Researcher: The target is a carboxypeptidase regulatory-like domain-containing protein from Gimesia: MKIISFEKKIVCCLLVLAGLTGCSGGQSLPDLTSVTGSVILDGSPLPSANVLFQPQQGKTAFAMTDENGKFELMYNQDSTGATPGSYTVKISKEKNPEEPGNELLPAKYNEKSTLSADVKADQENDFQFDLTSK

The starting nanobody, numbered sequentially along its chain, is: QVQLVESGGGLVQAGGSLRLSCAASGFTISTKQTWWYRQAPGKEREWVAAIYNEYDFAWYADSVKGRFTISRDNAKNTVYLQMNSLKPEDTAVYYCNVRNFVFTANSESYWGQGTQVTVSA

Structure prediction before any mutation:
């Protein structure tokens, strides 16, 4: 006789745990790896520049360079990094923030970007972008 | 119909606080960047604070760092400017500007009508 009814020890766990999947509104975080780098313009650090890592598929990662031209990518408001893969990199800075829409950098770094980066799992991802104003 | 409406301006004593709102209708701000500008009489317009809405990433002009805070509520399609420790030199018309965070020749930019902030000594 196979009366394995010991599992009927209804440890009363049942009533509160009904669908503790109430957090189904959020997506699980992909595997992120840290991505850092720097932006140089005409041999000098470029502060306050926007840096986008745009994948063919998935979420664009964003950063802004600091006063030393360095950046760390943000995946979203809560997480840093990016997923491994190939990215088109776009870098922009307004020439004068008082006059919106005035791009400082040549189009080959933003609208018509030729910049790229390969983000790899399990290794350091630190990229330097040496730009020229010409 | 696309519209940005600033509100929350007014008259306040030095050391006081105001909260400005920039409410958008006819488009969604969640993937955009929002900037606050101000213009005092006889002066050039200057930027004050900005936020990339999607990343909740904010930055500030030196003259307001530590006193002003920009924030957004994507569900309400609204950006806020909390202004604390106000000084007479903060007196200006405050404008919001929303633009695409897209590096294309086709970037659209929207301006509100402005809201007056007056800080008395």
């Amino acid at each position: 006789m196979k009366i394995i009814s010991f599992e009927k020890k209804i440890v009363c766990c049942l009533l509160v745990l009904a669908g503790l999947t109430g957090c189904s509104g959020g997506q699980s975080l992909p595997d992120l790896t840290s991505v850092t780098g720097s932006v140089i313009l005409d041999g000098s650090p470029l502060p306050s520049a926007n840096v986008l890592f745009q994948p063919q598929q998935g979420k664009t990662a964003f950063a802004m360079t600091d006063e030393n031209g360095k950046f760390e990518l943000m995946y979203n408001q809560d997480s840093t990094g990016a997923t491994p893969g190939s990215y088109t990199v776009k870098i922009s800075k307004e020439k004068n923030p008082e006059e919106p829409g005035n791009e400082l950098l040549p189009a080959k770094y933003n609208e018509k970007s030729t910049l790229s980066a390969d983000v790899k799992a399990d290794q350091e991802n630190d990229f330097q972008f040496d730009l020229t104003s010409k | 119909q696309v519209q940005l409406v600033e509100s929350g301006g007014g008259l306040v004593q030095a050391g006081g606080s105001l909260r400005l709102s920039c409410a958008a209708s006819g488009f969604t701000i969640s993937t955009k960047q929002t900037w606050w500008y101000r213009q005092a009489p006889g002066k050039e317009r200057e930027w004050v604070a900005a936020i990339y809405n999607e990343y909740d990433f904010a930055w500030y002009a030196d003259s307001v760092k530590g006193r002003f805070t920009i924030s957004r509520d994507n569900a309400k399609n609204t950006v806020y400017l909390q202004m604390n420790s106000l000084k007479p030199e903060d007196t200006a018309v405050y404008y919001c500007n929303v633009r695409n965070f897209v590096f294309t020749a086709n970037s659209e930019s929207y301006w509100g009508q402005g809201t007056q902030v007056t800080v008395s000594a």

Modeller: All structures and substitution effects here come from computational predictions, not measurements.

Researcher: What does E54W do in the binder's CDR2?

Modeller: It is predicted to bind far worse, so the starting design stays. Glu54 forms a salt bridge with target Lys59, whereas the mutant has no reliable binding pose. Lost charge, added bulk or both may be responsible.

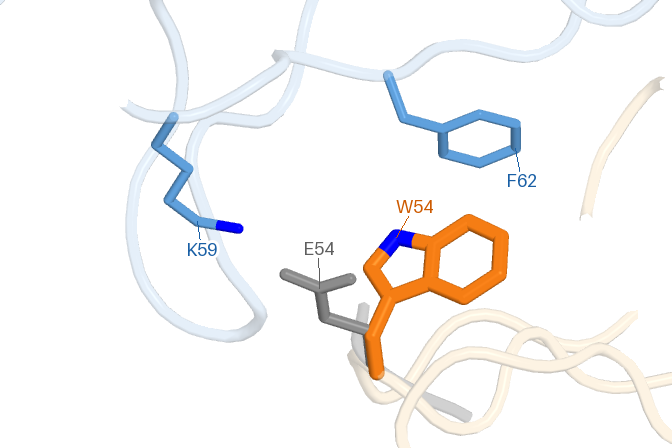
E54W overlaid on the earlier pose, with the old side chain gray, the new one orange, and target Lys59 and Phe62 blue. In every panel, a dashed line is a polar contact in that particular model; the discussion ignores those that don't recur across predictions.

Researcher: And Y52S+Y55V+F101T, across CDR2 and CDR3?

Modeller: The modelled interface deteriorates sharply, and none is kept. All three original rings lie against target Phe62, and the tyrosines also hydrogen-bond to target Asn50 and the Thr60 backbone. The mutant cannot be placed confidently, perhaps because smaller side chains leave that hydrophobic patch uncovered.

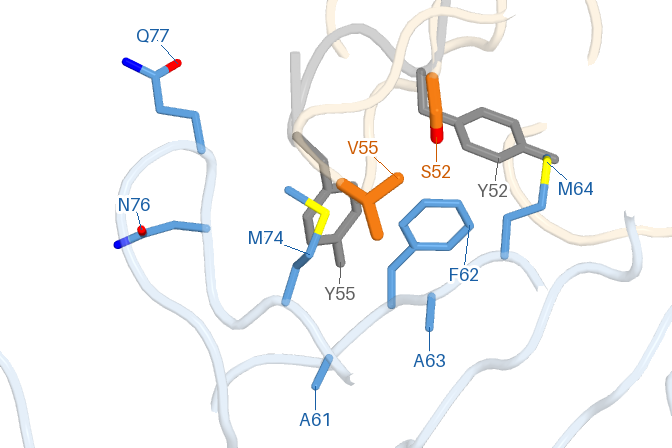
Y52S and Y55V overlaid on the earlier pose, near target Phe62, Met64 and Met74.

Researcher: What about F101M in CDR3?

Modeller: It is predicted to bind better and becomes the running best. Methionine keeps phenylalanine's contacts with target Leu52 and Phe62 and adds a backbone hydrogen bond to target Asn50. Its flexibility may help the loop settle, since binder Val102 now reaches target Lys90 and Asn110, and binder Thr104 reaches target Glu111.

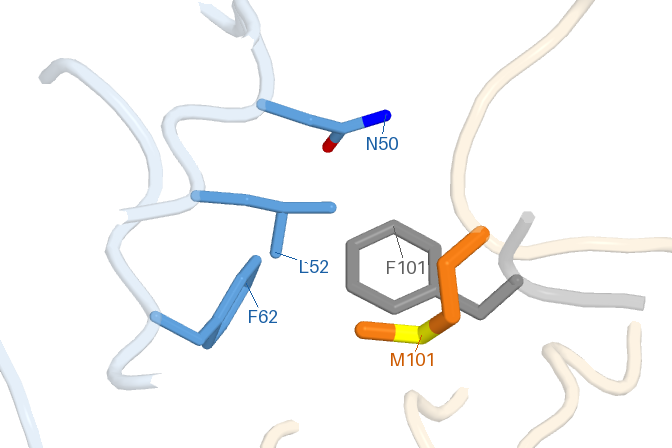
F101M beside target Asn50, Leu52 and Phe62.

Researcher: How does N97W, at the base of CDR3, fare?

Modeller: The modelled interaction gets much weaker, so Asn97 stays. It only grazes target Pro100, yet tryptophan leaves no dependable pose, possibly for lack of room.

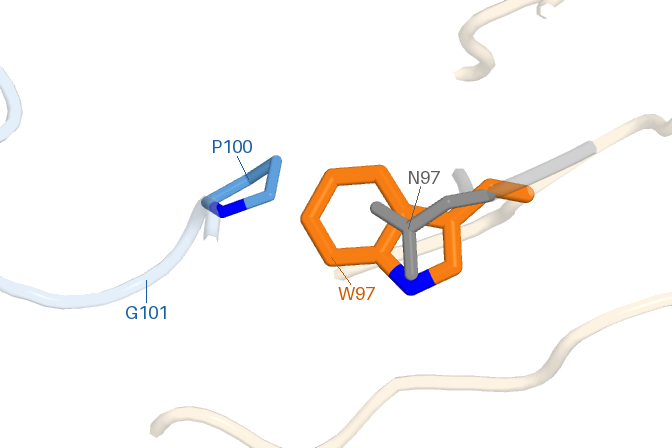
N97W near target Pro100 and Gly101.

Researcher: What happens with Y52R+Y55F+F103D?

Modeller: The modelled interface improves, making this the running best. Arg52 still touches target Phe62 but trades the hydrogen bond to target Asn50 for a salt bridge with target Glu94, which binder Arg99 relinquishes. Phe55 loses its hydrogen bond to target Thr60 but extends its packing to target Ala61 and Asn76. Asp103 hydrogen-bonds to the target's Gly101 backbone, replacing phenylalanine's contacts with target Lys93 and Glu94. No single substitution can take the credit.

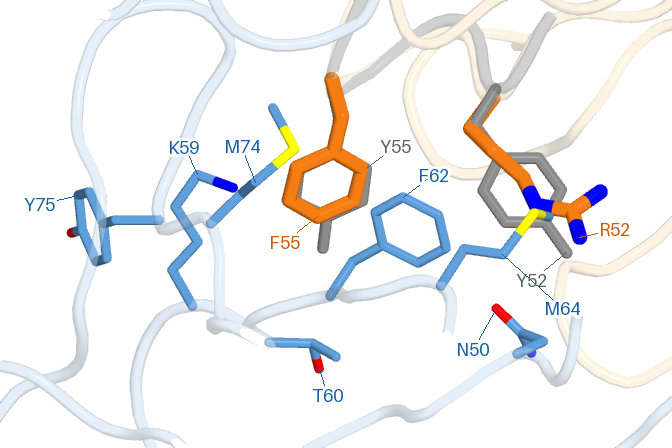
Y52R and Y55F near target Asn50, Thr60, Phe62 and Met74.

Researcher: And W35E in CDR1?

Modeller: It is predicted to bind much worse and is dropped. Trp35 rests against target Glu94 and Pro97. Glutamate gives up that packing and brings a negative charge close to Glu94, probably causing repulsion. Binder Trp47 also loses its contacts with target Glu98.

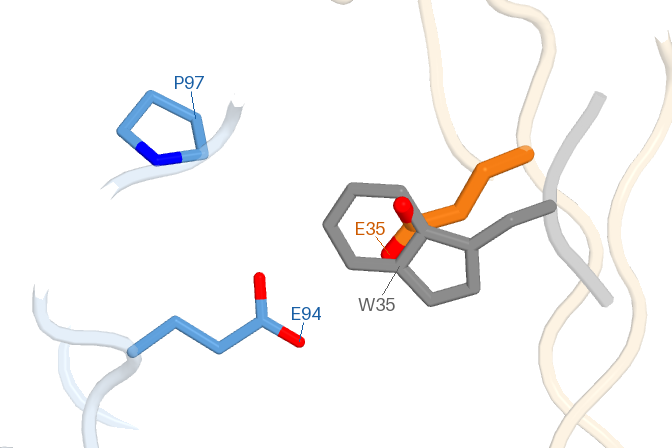
W35E beside target Glu94 and Pro97.

Researcher: What does D56S do in CDR2?

Modeller: The modelled interaction gets far weaker, so Asp56 remains. It lies against target Gln77, and with serine no credible pose emerges. That contact alone hardly explains so large an effect.

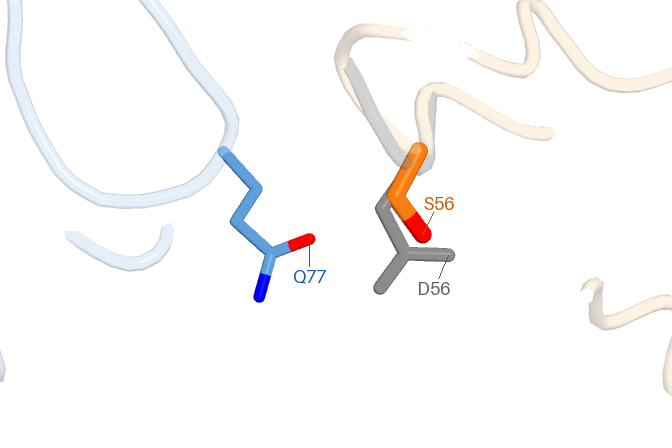
D56S overlaid on the earlier pose, beside target Gln77.

Researcher: How about V102L in CDR3?

Modeller: Predicted binding is about the same, and valine stays. Leucine keeps the contact with target Asn110 but not target Lys90, so the extra carbon appears to offer nothing.

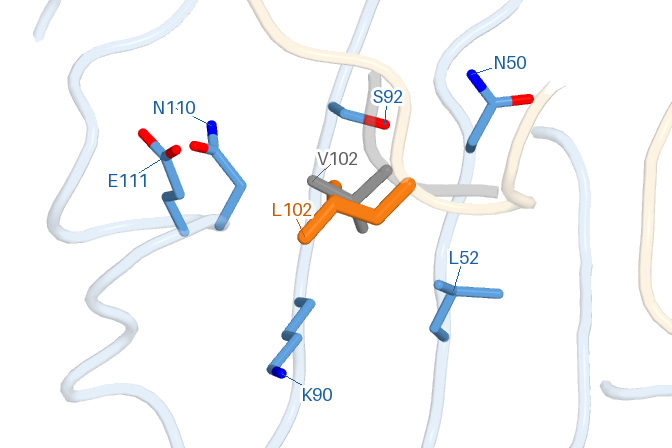
V102L near target Leu52, Lys90 and Asn110.

Researcher: And D103Q, next to it?

Modeller: The modelled interaction is essentially unchanged, so Asp103 stays. Glutamine touches target Gly101 without hydrogen-bonding to it. Binder Arg99 regains its salt bridge with target Glu94, while binder Thr104 loses its contact with target Glu103 and its hydrogen bond to target Glu111. These shifts may cancel.

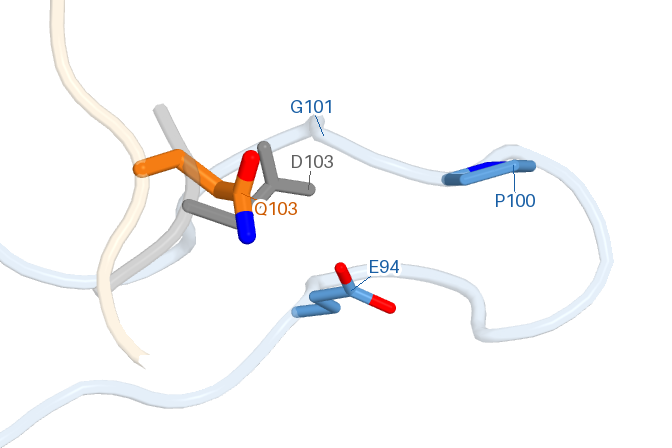
D103Q near target Glu94, Pro100 and Gly101.

Researcher: What comes of N97Q?

Modeller: The modelled interface deteriorates greatly, and the running best stands. Both amides merely brush target Pro100, but elsewhere the binder loses contacts with target Tyr75, Lys90 and Gly101. Together with the tryptophan result, this suggests that Asn97 supports the loop's shape in a way larger residues cannot.

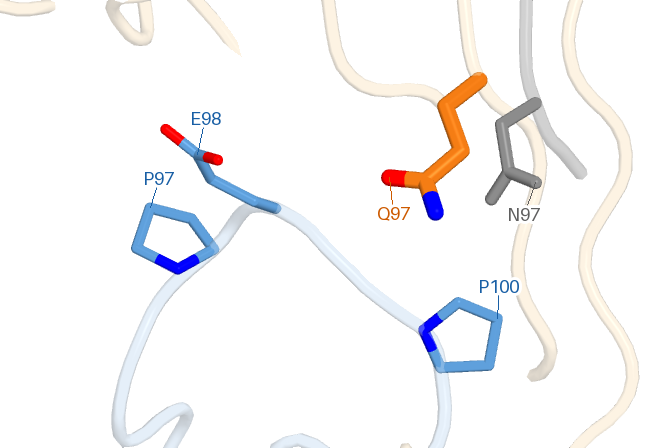
N97Q near target Pro97, Glu98 and Pro100.

Researcher: What about R52S in CDR2?

Modeller: It is predicted to bind far worse and is discarded. Arginine contacts target Phe62 and pairs with target Glu94, while the serine mutant has no trustworthy pose. This result cannot separate lost packing from lost charge.

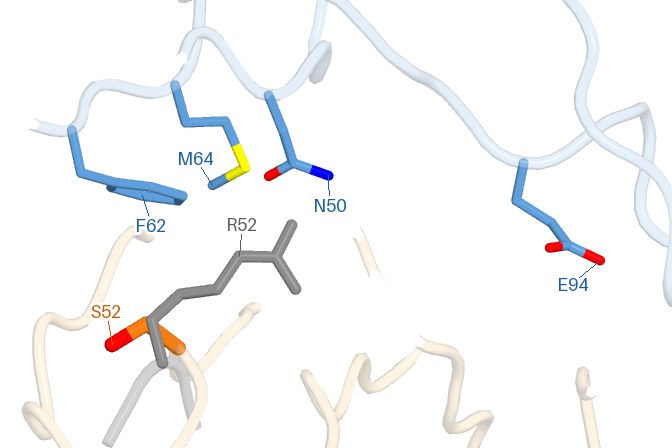
R52S near target Asn50, Phe62, Met64 and Glu94.

Researcher: And D56N+V102L+T104P?

Modeller: The modelled interaction gets much weaker, and none carries forward. The original residues touch target Gln77, Lys90, Asn110, Glu103 and Glu111, but the mutant's placement is uncertain. V102L alone is neutral, which points to the other substitutions or the combination. Proline lacks threonine's hydrogen-bond donors and may distort CDR3.

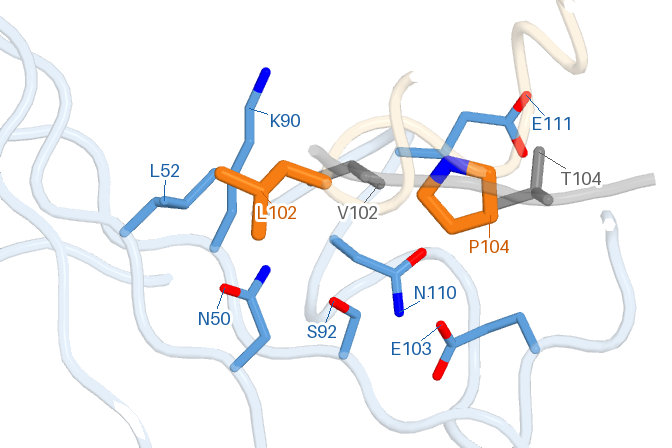
V102L and T104P overlaid on the earlier pose, near target Lys90, Glu103, Asn110 and Glu111.

Researcher: How does F55Q fare in CDR2?

Modeller: The modelled interface deteriorates severely, so Phe55 stays. Its ring nestles among target Ala61, Phe62, Met74, Tyr75 and Asn76. Glutamine yields no reliable pose, probably because a flexible polar chain replaces a broad nonpolar surface.

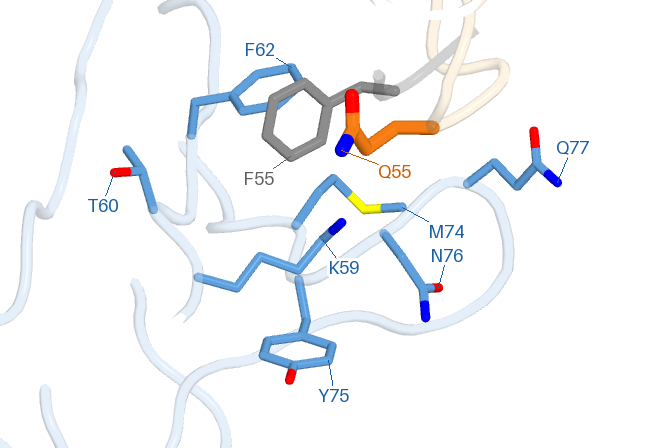
F55Q beside target Phe62, Met74, Tyr75 and Asn76.

Researcher: What does R52I do?

Modeller: The modelled interaction gets stronger, and this mutant becomes the running best. Isoleucine keeps the contact with target Phe62, and binder Arg99 takes over the salt bridge with target Glu94. Given the serine result, position 52 seems to need nonpolar bulk more than charge.

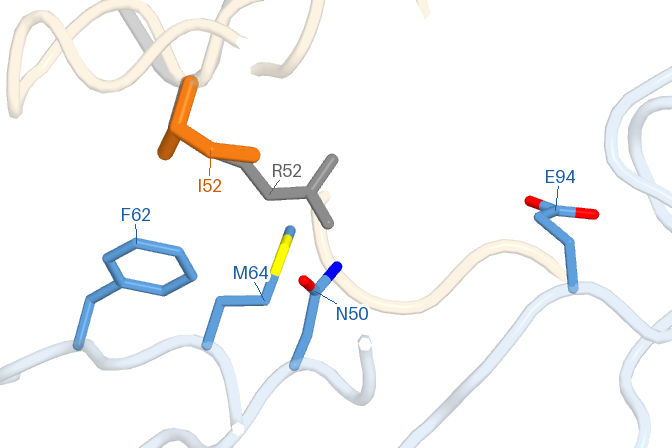
R52I near target Asn50, Phe62, Met64 and Glu94.

Researcher: And E54S?

Modeller: It is predicted to bind much worse, so Glu54 stays. Serine loses the salt bridge with target Lys59 and only skims target Gln77, and binder Thr104 loses its hydrogen bond to target Glu111. With both small and large neutral replacements faring badly, the charge probably matters.

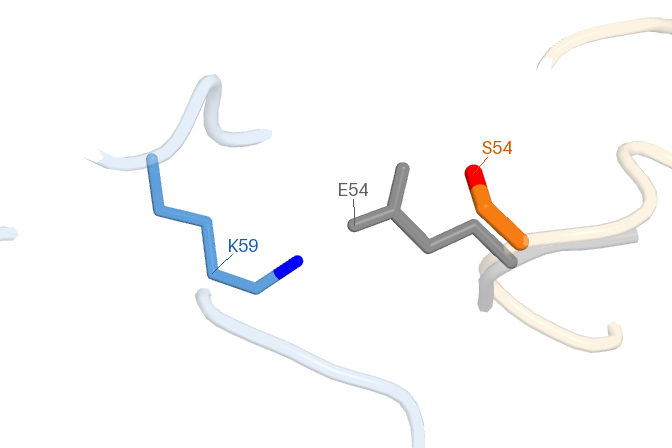
E54S beside target Lys59.

Researcher: What happens with D103H?

Modeller: Predicted binding holds roughly level, and aspartate is retained. Histidine keeps the hydrogen bond to the target's Gly101 backbone, touches target Glu103 and removes a negative charge near target Glu94. Contacts lost by binder Thr104 and Ala105 may offset those gains.

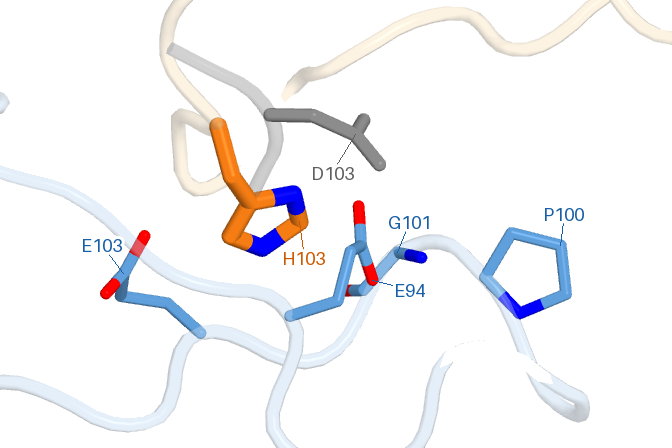
D103H near target Glu94, Gly101 and Glu103.

Researcher: Which design is best overall?

Modeller: The one carrying Y52I+Y55F+F101M+F103D, which has a confidently modelled interface and is predicted to bind far better than the start: QVQLVESGGGLVQAGGSLRLSCAASGFTISTKQTWWYRQAPGKEREWVAAIINEFDFAWYADSVKGRFTISRDNAKNTVYLQMNSLKPEDTAVYYCNVRNMVDTANSESYWGQGTQVTVSA

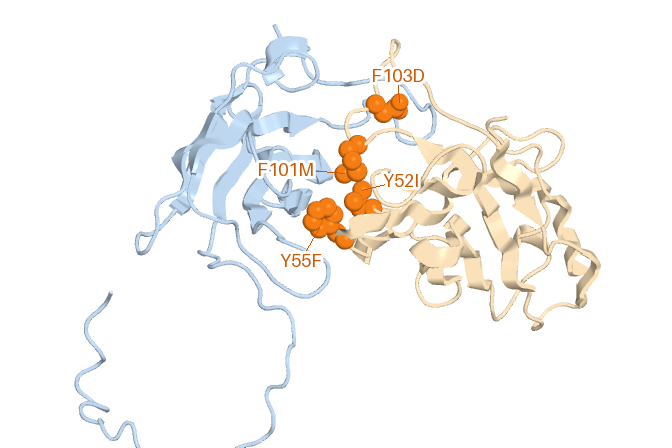
The final complex, with the target pale blue, the binder pale orange and side chains differing from the start as orange spheres.

Researcher: What does this target want from a binder?

Modeller: The predictions favor hydrophobic cover around target Phe62, supplied by binder Ile52, Phe55 and Met101, with the untested Phe57 and Trp59 covering target Met64. They also favor an acid at binder position 54, facing target Lys59, and binder Trp35 against target Pro97. Binder Arg99 pairs with target Glu94, and framework Tyr37, Arg45 and Trp47 hold the target's Pro97 and Glu98, though no mutant tests those binder residues.

In the binder, position 102 tolerates leucine and 103 tolerates glutamine or histidine. The predictions favor keeping Asn97 and Asp56, although their contacts do not make the reason clear, and avoiding serine at 52, glutamine at 55, glutamate at 35 and loss of the charge at 54.